# Reading the interface between a minibinder and a DUF6978 family protein

The target was a DUF6978 family protein from Actinomycetes, possibly a single domain of it.

Target sequence: MLEQWQARDLLRMPKIYSRDALVDLSAGVDDDLAIESEDGAEFFLLDVWRSRRSSRKARFQLRYRRGIVLARLCTSIPHTNPDGEHIGAPHLHLFREGYEAKWAEGLAPFPTHRAALEDFCKRINLPTPDIQGGVV

The site was a surface of strands and loops. On the target, an acidic patch (D30, D31, D32, D47) lay near a largely basic stretch that included R52, R53, K57, R59, R63, R66 and R72, along with the aromatic W49. The binder had 65 residues and three helices, and initially met this surface mainly through the first two.

Starting binder: MYDEVLRFLRRYRRRYYVSDEEEDLMEDFWDMIEEKFQNLSPEEFEKEVERRLRELLKELKRLRQ

The predicted pose of the binder on its target:
Amino acid sequence: MLEQWQARDLLRMPKIYSRDALVDLSAGVDDDLAIESEDGAEFFLLDVWRSRRSSRKARFQLRYRRGIVLARLCTSIPHTNPDGEHIGAPHLHLFREGYEAKWAEGLAPFPTHRAALEDFCKRINLPTPDIQGGVV
Amino acid sequence: MYDEVLRFLRRYRRRYYVSDEEEDLMEDFWDMIEEKFQNLSPEEFEKEVERRLRELLKELKRLRQ
Repeated sequence: MLEQWQARDLLRMPKIYSRDALVDLSAGVDDDLAIESEDGAEFFLLDVWRSRRSSRKARFQLRYRRGIVLARLCTSIPHTNPDGEHIGAPHLHLFREGYEAKWAEGLAPFPTHRAALEDFCKRINLPTPDIQGGVV
Repeated sequence: MYDEVLRFLRRYRRRYYVSDEEEDLMEDFWDMIEEKFQNLSPEEFEKEVERRLRELLKELKRLRQ
């Protein structure tokens, strides 16, 4: 299983896209992009989802080796942590050993989905992709 | 399990012209999984996801008839 120090290193390491990186942040997008560490030794997926039904609802997440969620940014759905604390939205889930990605911390509001995705990419040490849309 | 369910939903959206009603069911399912994730052990979570996925598949099939 993944230990906390390993998850921290994976989050901090420099990352690149495996191929051309274009994200269409239109309502209803549900896609992933292949990511690898700069040295090519580690592989990730960046998941990008925007609700077709609710314009403010989006999720961006980083997964390691297809299964382990290292981080997830949720823009509008409120969250309650395992200790019962209400976090609200937007918030950022981070991997915590023994808890997977169940723990989240609150974030300041974002003016657009583009801004939220840009912030998420910065937090996971990944260059911002080319982004179409997401201005709302 | 997580990756497999996520890939299934993506393939479903790409393959079909998904109605608003179908999209409602899929979004509610995923929201439930994310919230249930924090209240269950890994083993209990997997069993609950499998059960709920079967229910979702039945409803999606019914809506397409």

All structures and binding changes here were computed by prediction, and none was measured. Each round altered the best design so far, called the reference, and substitutions were carried forward only when the variant replaced it.

## Round 1: W30->H

Binder W30, on helix 2, only grazed target R59. The histidine variant was predicted to bind more tightly than the starting design, and it became the reference.

Binder H30 packed against target W49 and hydrogen-bonded to R59, while binder E27 and D31 gained salt bridges to target R53. The smaller, more polar ring probably suited a spot offering both an aromatic surface and a hydrogen-bond donor, even though binder Y2 lost some packing.

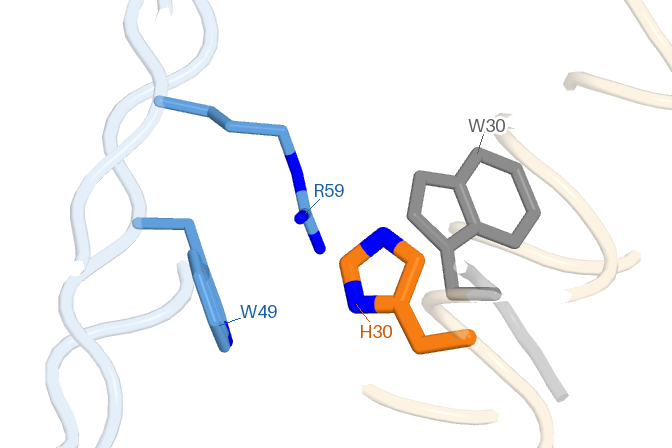
W30->H beside target W49 and R59, with the old side chain gray, the new one orange and target residues blue. Only one of the repeated predictions is pictured each time, with dashes for its possible hydrogen bonds; a bond that most other predictions lack is treated as absent in the text.

## Round 2: D31->F, F37->I and Q38->E

All three positions lay on helix 2. Binder D31 formed salt bridges with target R53, K57 and R59, and F37 brushed target G67, V69 and E100. Binder Q38 packed on target R72 and hydrogen-bonded to H93 and, through its backbone, K102. Scored against the target, the variant showed essentially no change in predicted affinity, so the reference stayed.

Binder F31 packed on target I77, while I37 and E38 found no steady partner. New packing, including some regained by binder Y2, may have offset the lost polar contacts.

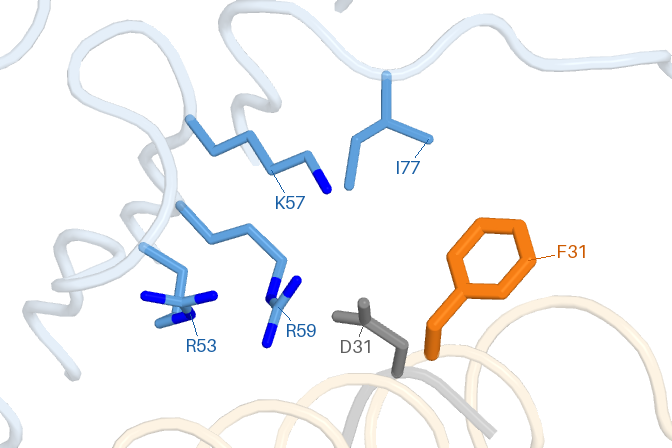
D31->F with target R53, K57, R59 and I77.

## Round 3: R10->Y

Binder R10, on helix 1, packed on target D30 and D31 and formed salt bridges with D30, D32 and D47, though it also lay near the like-charged R63. With tyrosine there, predicted affinity fell sharply.

Binder Y10 kept the packing but none of the salt bridges. A neutral ring cannot balance clustered carboxylates, which suggested that charge was arginine's main contribution.

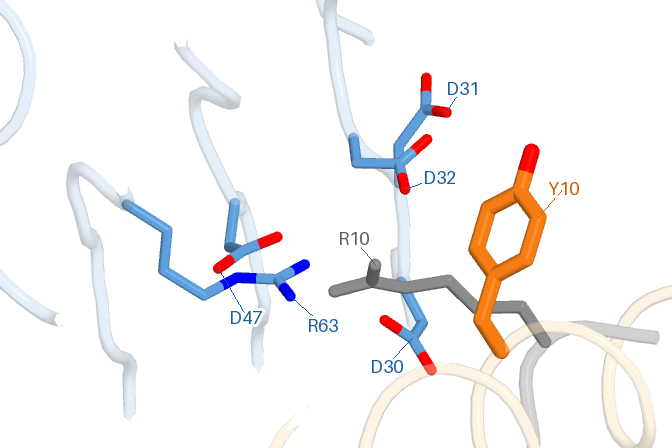
R10->Y with target D30, D31, D32, D47 and R63.

## Round 4: D3->Q and E34->K

Binder D3, on helix 1, paired with target R63 and R66. Binder E34, on helix 2, packed on target R59 and formed a salt bridge with R72. Together, the substitutions amounted to a large loss for predicted binding.

The variant could not be placed reliably on the target, leaving no new contacts to read. Removing one negative charge and reversing another, both facing arginines, plausibly spoiled the electrostatic match, but their separate effects were unknown.

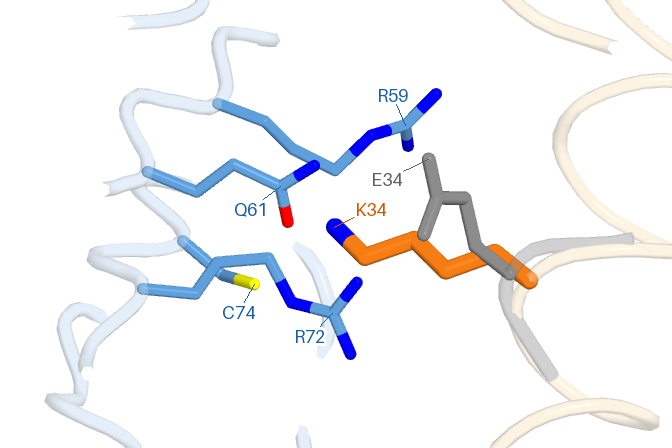
E34->K with target R59, Q61, R72 and C74, the variant laid onto the earlier design's pose.

## Round 5: E27->I

Binder E27, midway along helix 2, packed on target W49, S51 and R53. It also hydrogen-bonded to S51 and the R52 backbone, and formed a salt bridge with R53. The isoleucine variant was predicted to bind far less tightly than the reference.

No dependable bound arrangement emerged. Isoleucine can pack, but its side chain offers neither charge nor hydrogen bonds, which this polar loop of the target probably required.

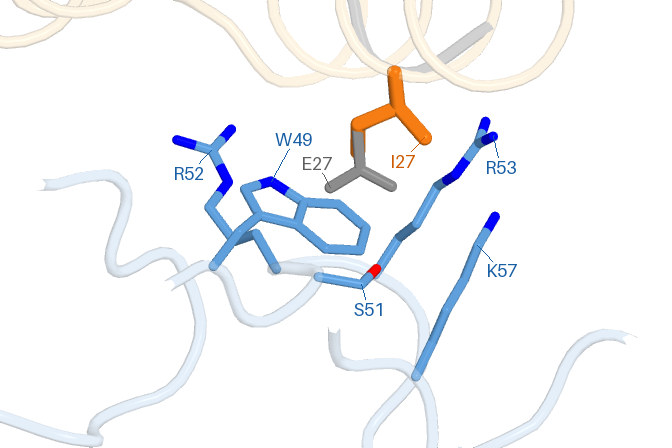
E27->I with target W49, S51, R52, R53 and K57, the variant laid onto the earlier design's pose.

## Round 6: D20->E and N39->Y

These positions lay at opposite ends of helix 2. Binder D20 formed a salt bridge with target R52, and N39 made only slight contact with target K102. The variant showed a large gain in computed affinity and became the reference.

Binder Y39 packed on target H79 and T80 and hydrogen-bonded to H79 and the T80 backbone. Binder Y2 gained packing on target Q61 and V69 and a hydrogen bond to R72. Meanwhile, binder E20 hardly reached target R52, and V18 and S19 lost their backbone bonds to it. Closer engagement near target H79 may have outweighed that loosening, although neither substitution was tested alone.

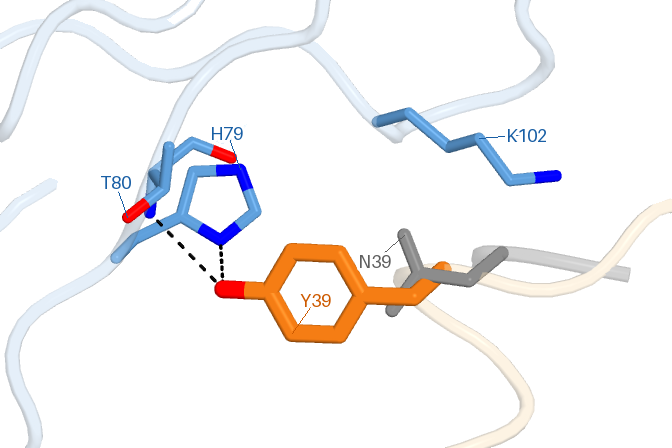
N39->Y with target H79, T80 and K102.

## Round 7: L6->Y

Binder L6, on helix 1, lay in light contact with target D47, Q61 and R63. When the binder carried tyrosine there, its expected affinity dropped steeply.

Binder Y6 hydrogen-bonded to target Q61 and packed on R63, but binder Y2 lost its contacts with those same residues. The new ring appeared to displace its neighbor, so its contacts came at a price.

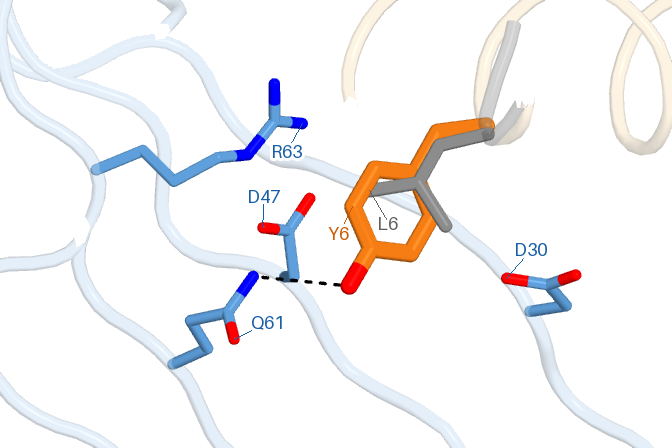
L6->Y with target D30, D47, Q61 and R63.

## Round 8: L6->Q

The same binder leucine, at the edge of target D47, Q61 and R63, was changed to glutamine. This too was a large loss for modelled binding.

Binder Q6 merely skimmed target D30, and binder Y2 lost its hold on target V69 and R72. Bulk alone could not explain both results at position 6. Since each replacement added a polar group and disturbed Y2, leucine's shape and hydrophobicity probably helped to seat helix 1.

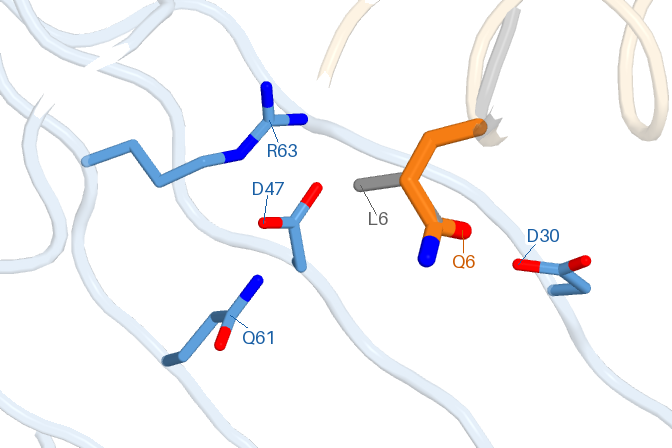
L6->Q with target D30, D47, Q61 and R63.

## Round 9: D28->E

Binder D28, on helix 2, formed a salt bridge with target R53. The glutamate variant was predicted to bind less tightly than the reference.

Binder E28 made no lasting target contact. The charge was unchanged, so the extra methylene probably put the carboxylate in a poorer position to meet the arginine.

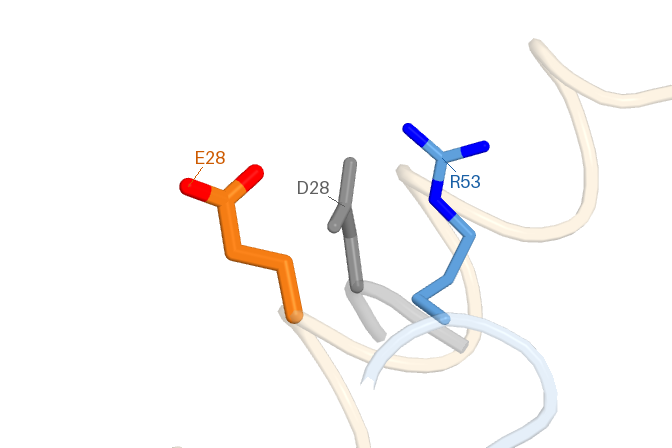
D28->E with target R53.

## Round 10: D24->I and P42->Y

Binder D24, on helix 2, paired with target R52, while P42, on helix 3, just reached target E100. Against the target, this variant registered a loss in predicted affinity.

Binder I24 packed on target R53 but could form no salt bridge, and Y42 had no consistent partner. Giving up an acid beside the basic loop was a plausible cause, though losing the proline could also have mattered.

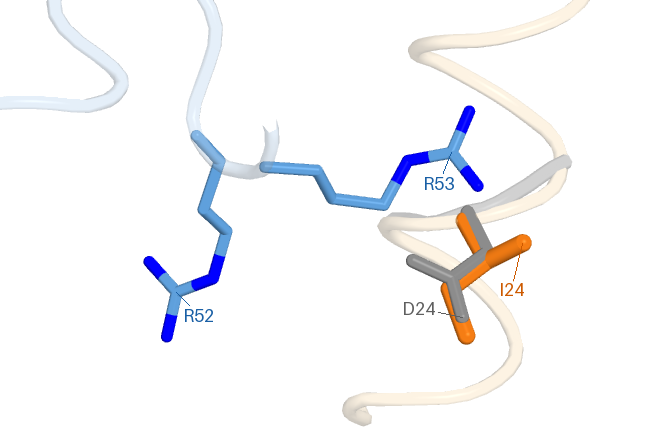
D24->I with target R52 and R53.

## Round 11: R10->Y

This substitution returned on the newer reference, where binder R10 still formed salt bridges with target D30, D32 and D47. With tyrosine in its place, predicted affinity again fell sharply.

This time the complex had no trustworthy pose. The same result in a different background strengthened the inference that the acidic patch needed a positive partner.

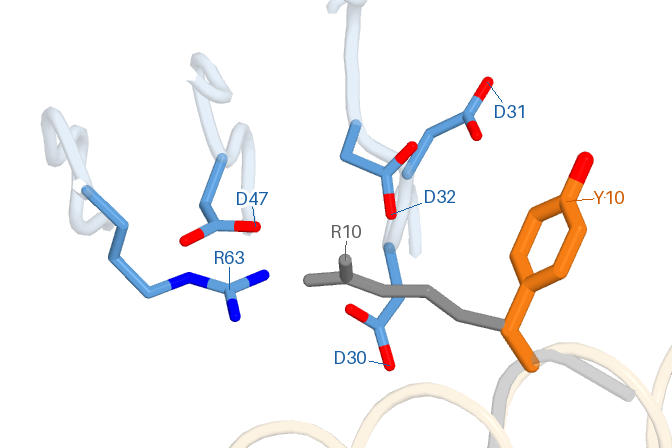
R10->Y with target D30, D31, D32, D47 and R63, the variant laid onto the earlier design's pose.

## Round 12: E27->D, Q38->E and Y39->N

On helix 2, binder E27 engaged target W49, S51, R52 and R53. Binder Q38 contacted target H79 and H93, and Y39 lay against target H79 and T80. Taken together, the substitutions were a gain for predicted binding, and the variant became the reference.

Binder D27 packed on target R52 and R53 and formed a salt bridge with R52, retaining the charge that isoleucine had lacked. Binder E38 formed a salt bridge with target R72, packed on C74, I77 and H79, and hydrogen-bonded to H79, H91 and H93. Its backbone also paired with that of target T80, to which the restored binder N39 hydrogen-bonded.

A carboxylate among histidines and an arginine offered an attractive explanation, but no variant isolated it. Binder E38 had found no partner in round 2, so its role apparently depended on its neighbors.

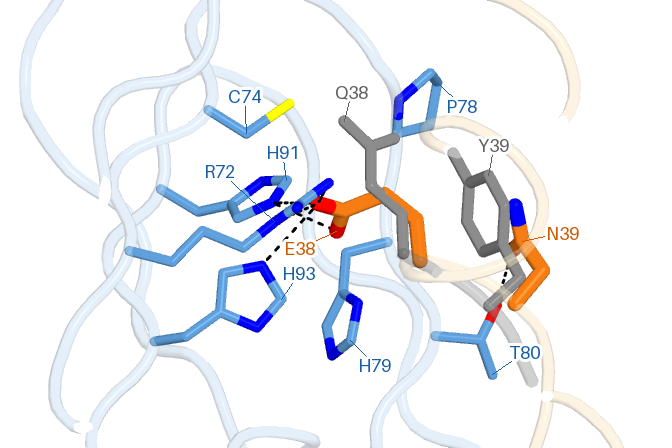
Q38->E and Y39->N with target R72, C74, P78, H79, T80, H91 and H93, the old binder laid onto the new pose.

## Round 13: E34->H

Binder E34 now packed on target W49, formed salt bridges with R59 and R72, and bonded to R72 through its backbone. The histidine variant was expected to bind less tightly than the reference.

Binder H34 packed on both arginines without salt bridges, and binder Y2 lost its hydrogen bonds to them. As in round 4, this position seemed to call for negative charge, which a mostly neutral histidine could not supply.

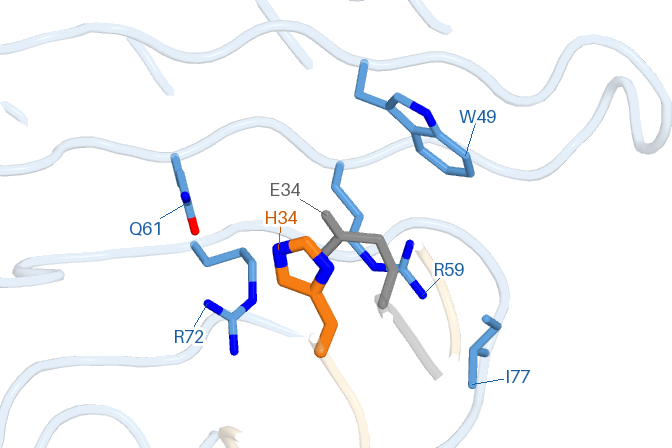
E34->H with target W49, R59, Q61, R72 and I77.

## Round 14: E34->H and P42->R

Binder E34 bridged target R59 and R72, while P42 now rested on target Y99, E100 and K102. The double variant showed a loss in computed affinity.

Binder R42 formed a salt bridge with target E100 and hydrogen-bonded to the G67 backbone, but H34 again only packed. The new charge pair apparently could not compensate for the salt bridges and proline packing given up.

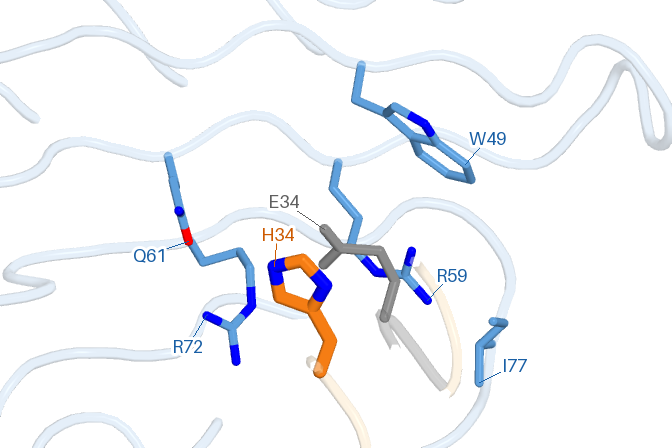
E34->H, from the variant with P42->R, beside target W49, R59, Q61, R72 and I77.

## Round 15: E34->H and F37->H

Binder E34 paired with target R59 and R72. One turn along, F37 packed on target V69, R72, H93 and K102. With histidines at both positions, predicted affinity fell.

Binder H37 hydrogen-bonded to target R72 and kept its backbone bond to K102, but lost the phenylalanine's packing. Because E34->H had been unfavorable alone, this round could not establish a separate cost for F37->H.

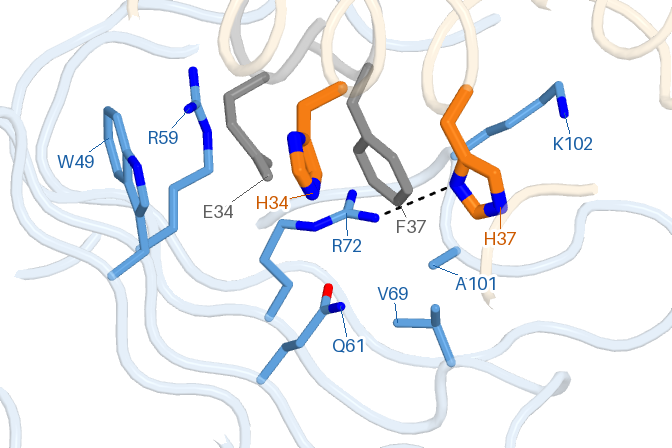
F37->H and E34->H with target W49, R59, Q61, V69, R72, A101 and K102.

## Round 16: V49->T

Binder V49, on helix 3, had no steady contact with the target. Changing it to threonine counted as a loss for predicted binding.

Binder T49 also stayed clear of the target, yet binder Y2 lost packing on target V69, and F37 on target H93 and K102. Replacing a methyl group with a hydroxyl may have unsettled the helical bundle that positioned them.

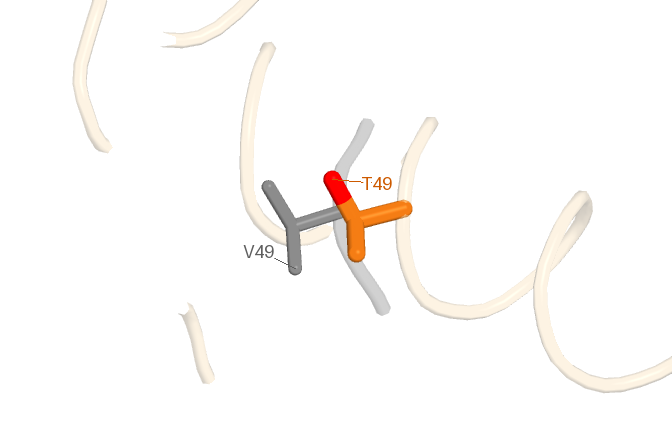
V49->T, with no target residue close enough to be drawn.

## Round 17: E34->H, P42->R and K58->R

Binder E34 engaged target W49, R59 and R72, and P42 lay on target Y99, E100 and K102. Binder K58, on helix 3, had no regular partner on the target. The triple variant was predicted to bind less tightly than the reference.

Binder R42 again paired with target E100, and R58 remained out of contact. The salt bridges missing at H34 were once more the likeliest cause.

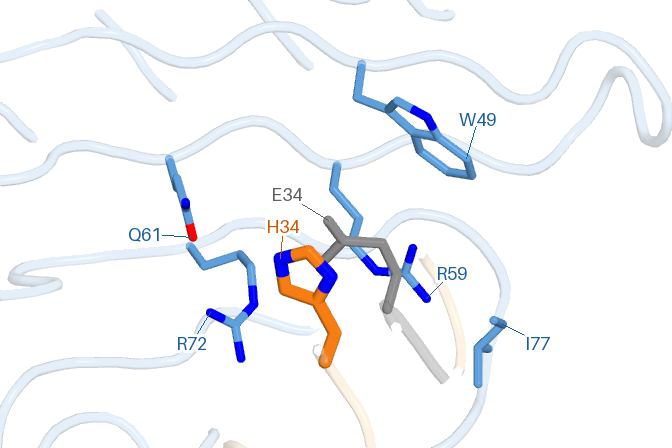
E34->H, from the triple variant, beside target W49, R59, Q61, R72 and I77.

## Round 18: V49->T and E50->R

Neither binder V49 nor E50, adjacent on helix 3, held a contact with the target. The variant gave a loss in modelled affinity.

The new residues made no steady contacts either, but binder F37 lost packing on target K102, and E38 and N39 lost their hydrogen bonds to target T80. This suggested another indirect effect, for which V49->T alone might have sufficed.

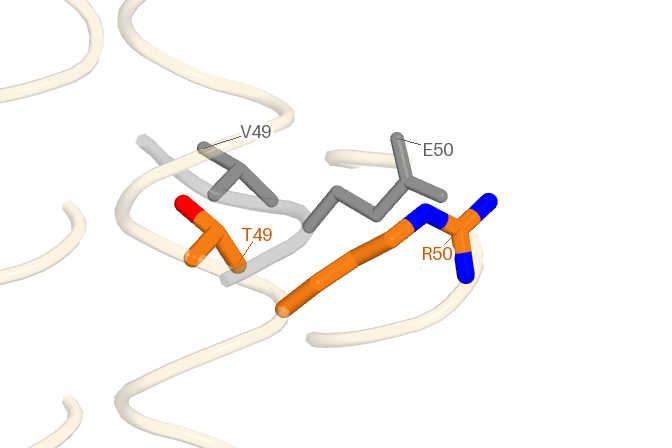
V49->T and E50->R, with no target residue close enough to be drawn.

## Round 19: E55->R

Binder E55, also on helix 3, lay outside the interface. With arginine there, expected affinity fell.

Binder R55 gained no target partner, and the contacts did not explain the result. A less negative binder might have been less attracted to the basic site, but that remained conjecture.

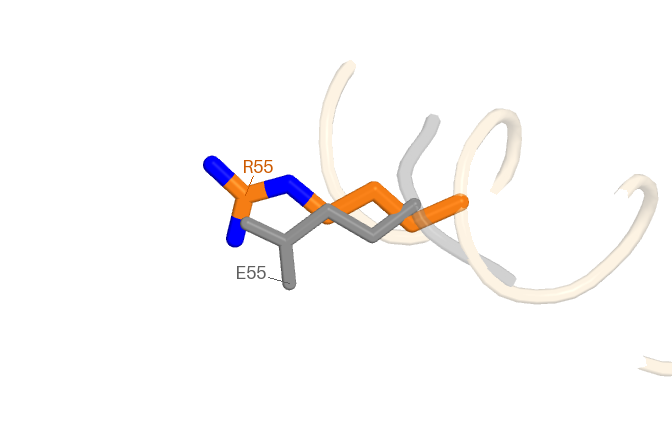
E55->R, with no target residue close enough to be drawn.

## The final design

The best design came from round 12. It differed from the start by D20->E, E27->D, W30->H and Q38->E, position 39 having returned to asparagine. It was predicted to bind far better than the starting binder, with a confidently modelled interface.

Final binder: MYDEVLRFLRRYRRRYYVSEEEEDLMDDFHDMIEEKFENLSPEEFEKEVERRLRELLKELKRLRQ

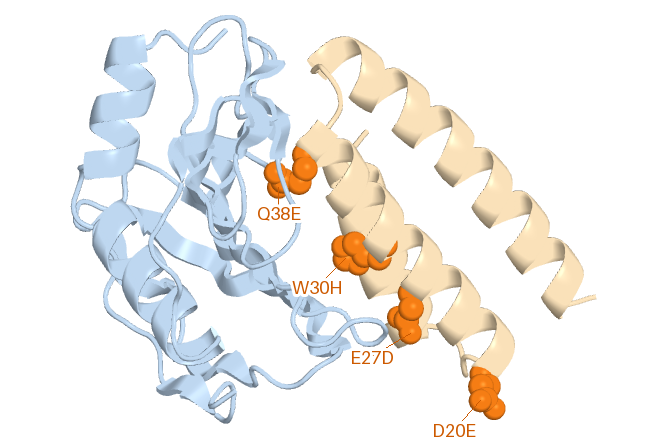
The whole final complex, with the target pale blue, the binder pale orange and the side chains that differ from the start as orange spheres.

## What this target wants from a binder

The predictions favored matching charge patch by patch. On helix 1, binder R10 supplied a positive partner for target D30, D32 and D47, supported by binder R13 at target D30. Binder D3 faced target R63 and R66, while Y2 hydrogen-bonded to target R59, Q61 and R72. Position 6 fared best as leucine despite its sparse contacts.

On helix 2, the predictions favored an acidic face. Binder E23, D24, D27 and D28 met target R52 and R53, with aspartate preferred to glutamate at position 28. Binder E34 spanned target R59 and R72, and histidine outperformed tryptophan at binder position 30, beside target W49. Binder E38 sat among target R72, H79, H91 and H93, while F37 and P42 provided nonpolar packing, although these three positions were never varied alone.

The predictions argued against removing the charge at binder positions 10, 27 or 34, and against polar replacements for L6 or V49. They also discouraged treating helix 3 as free to change, since substitutions there lowered computed affinity even without touching the target.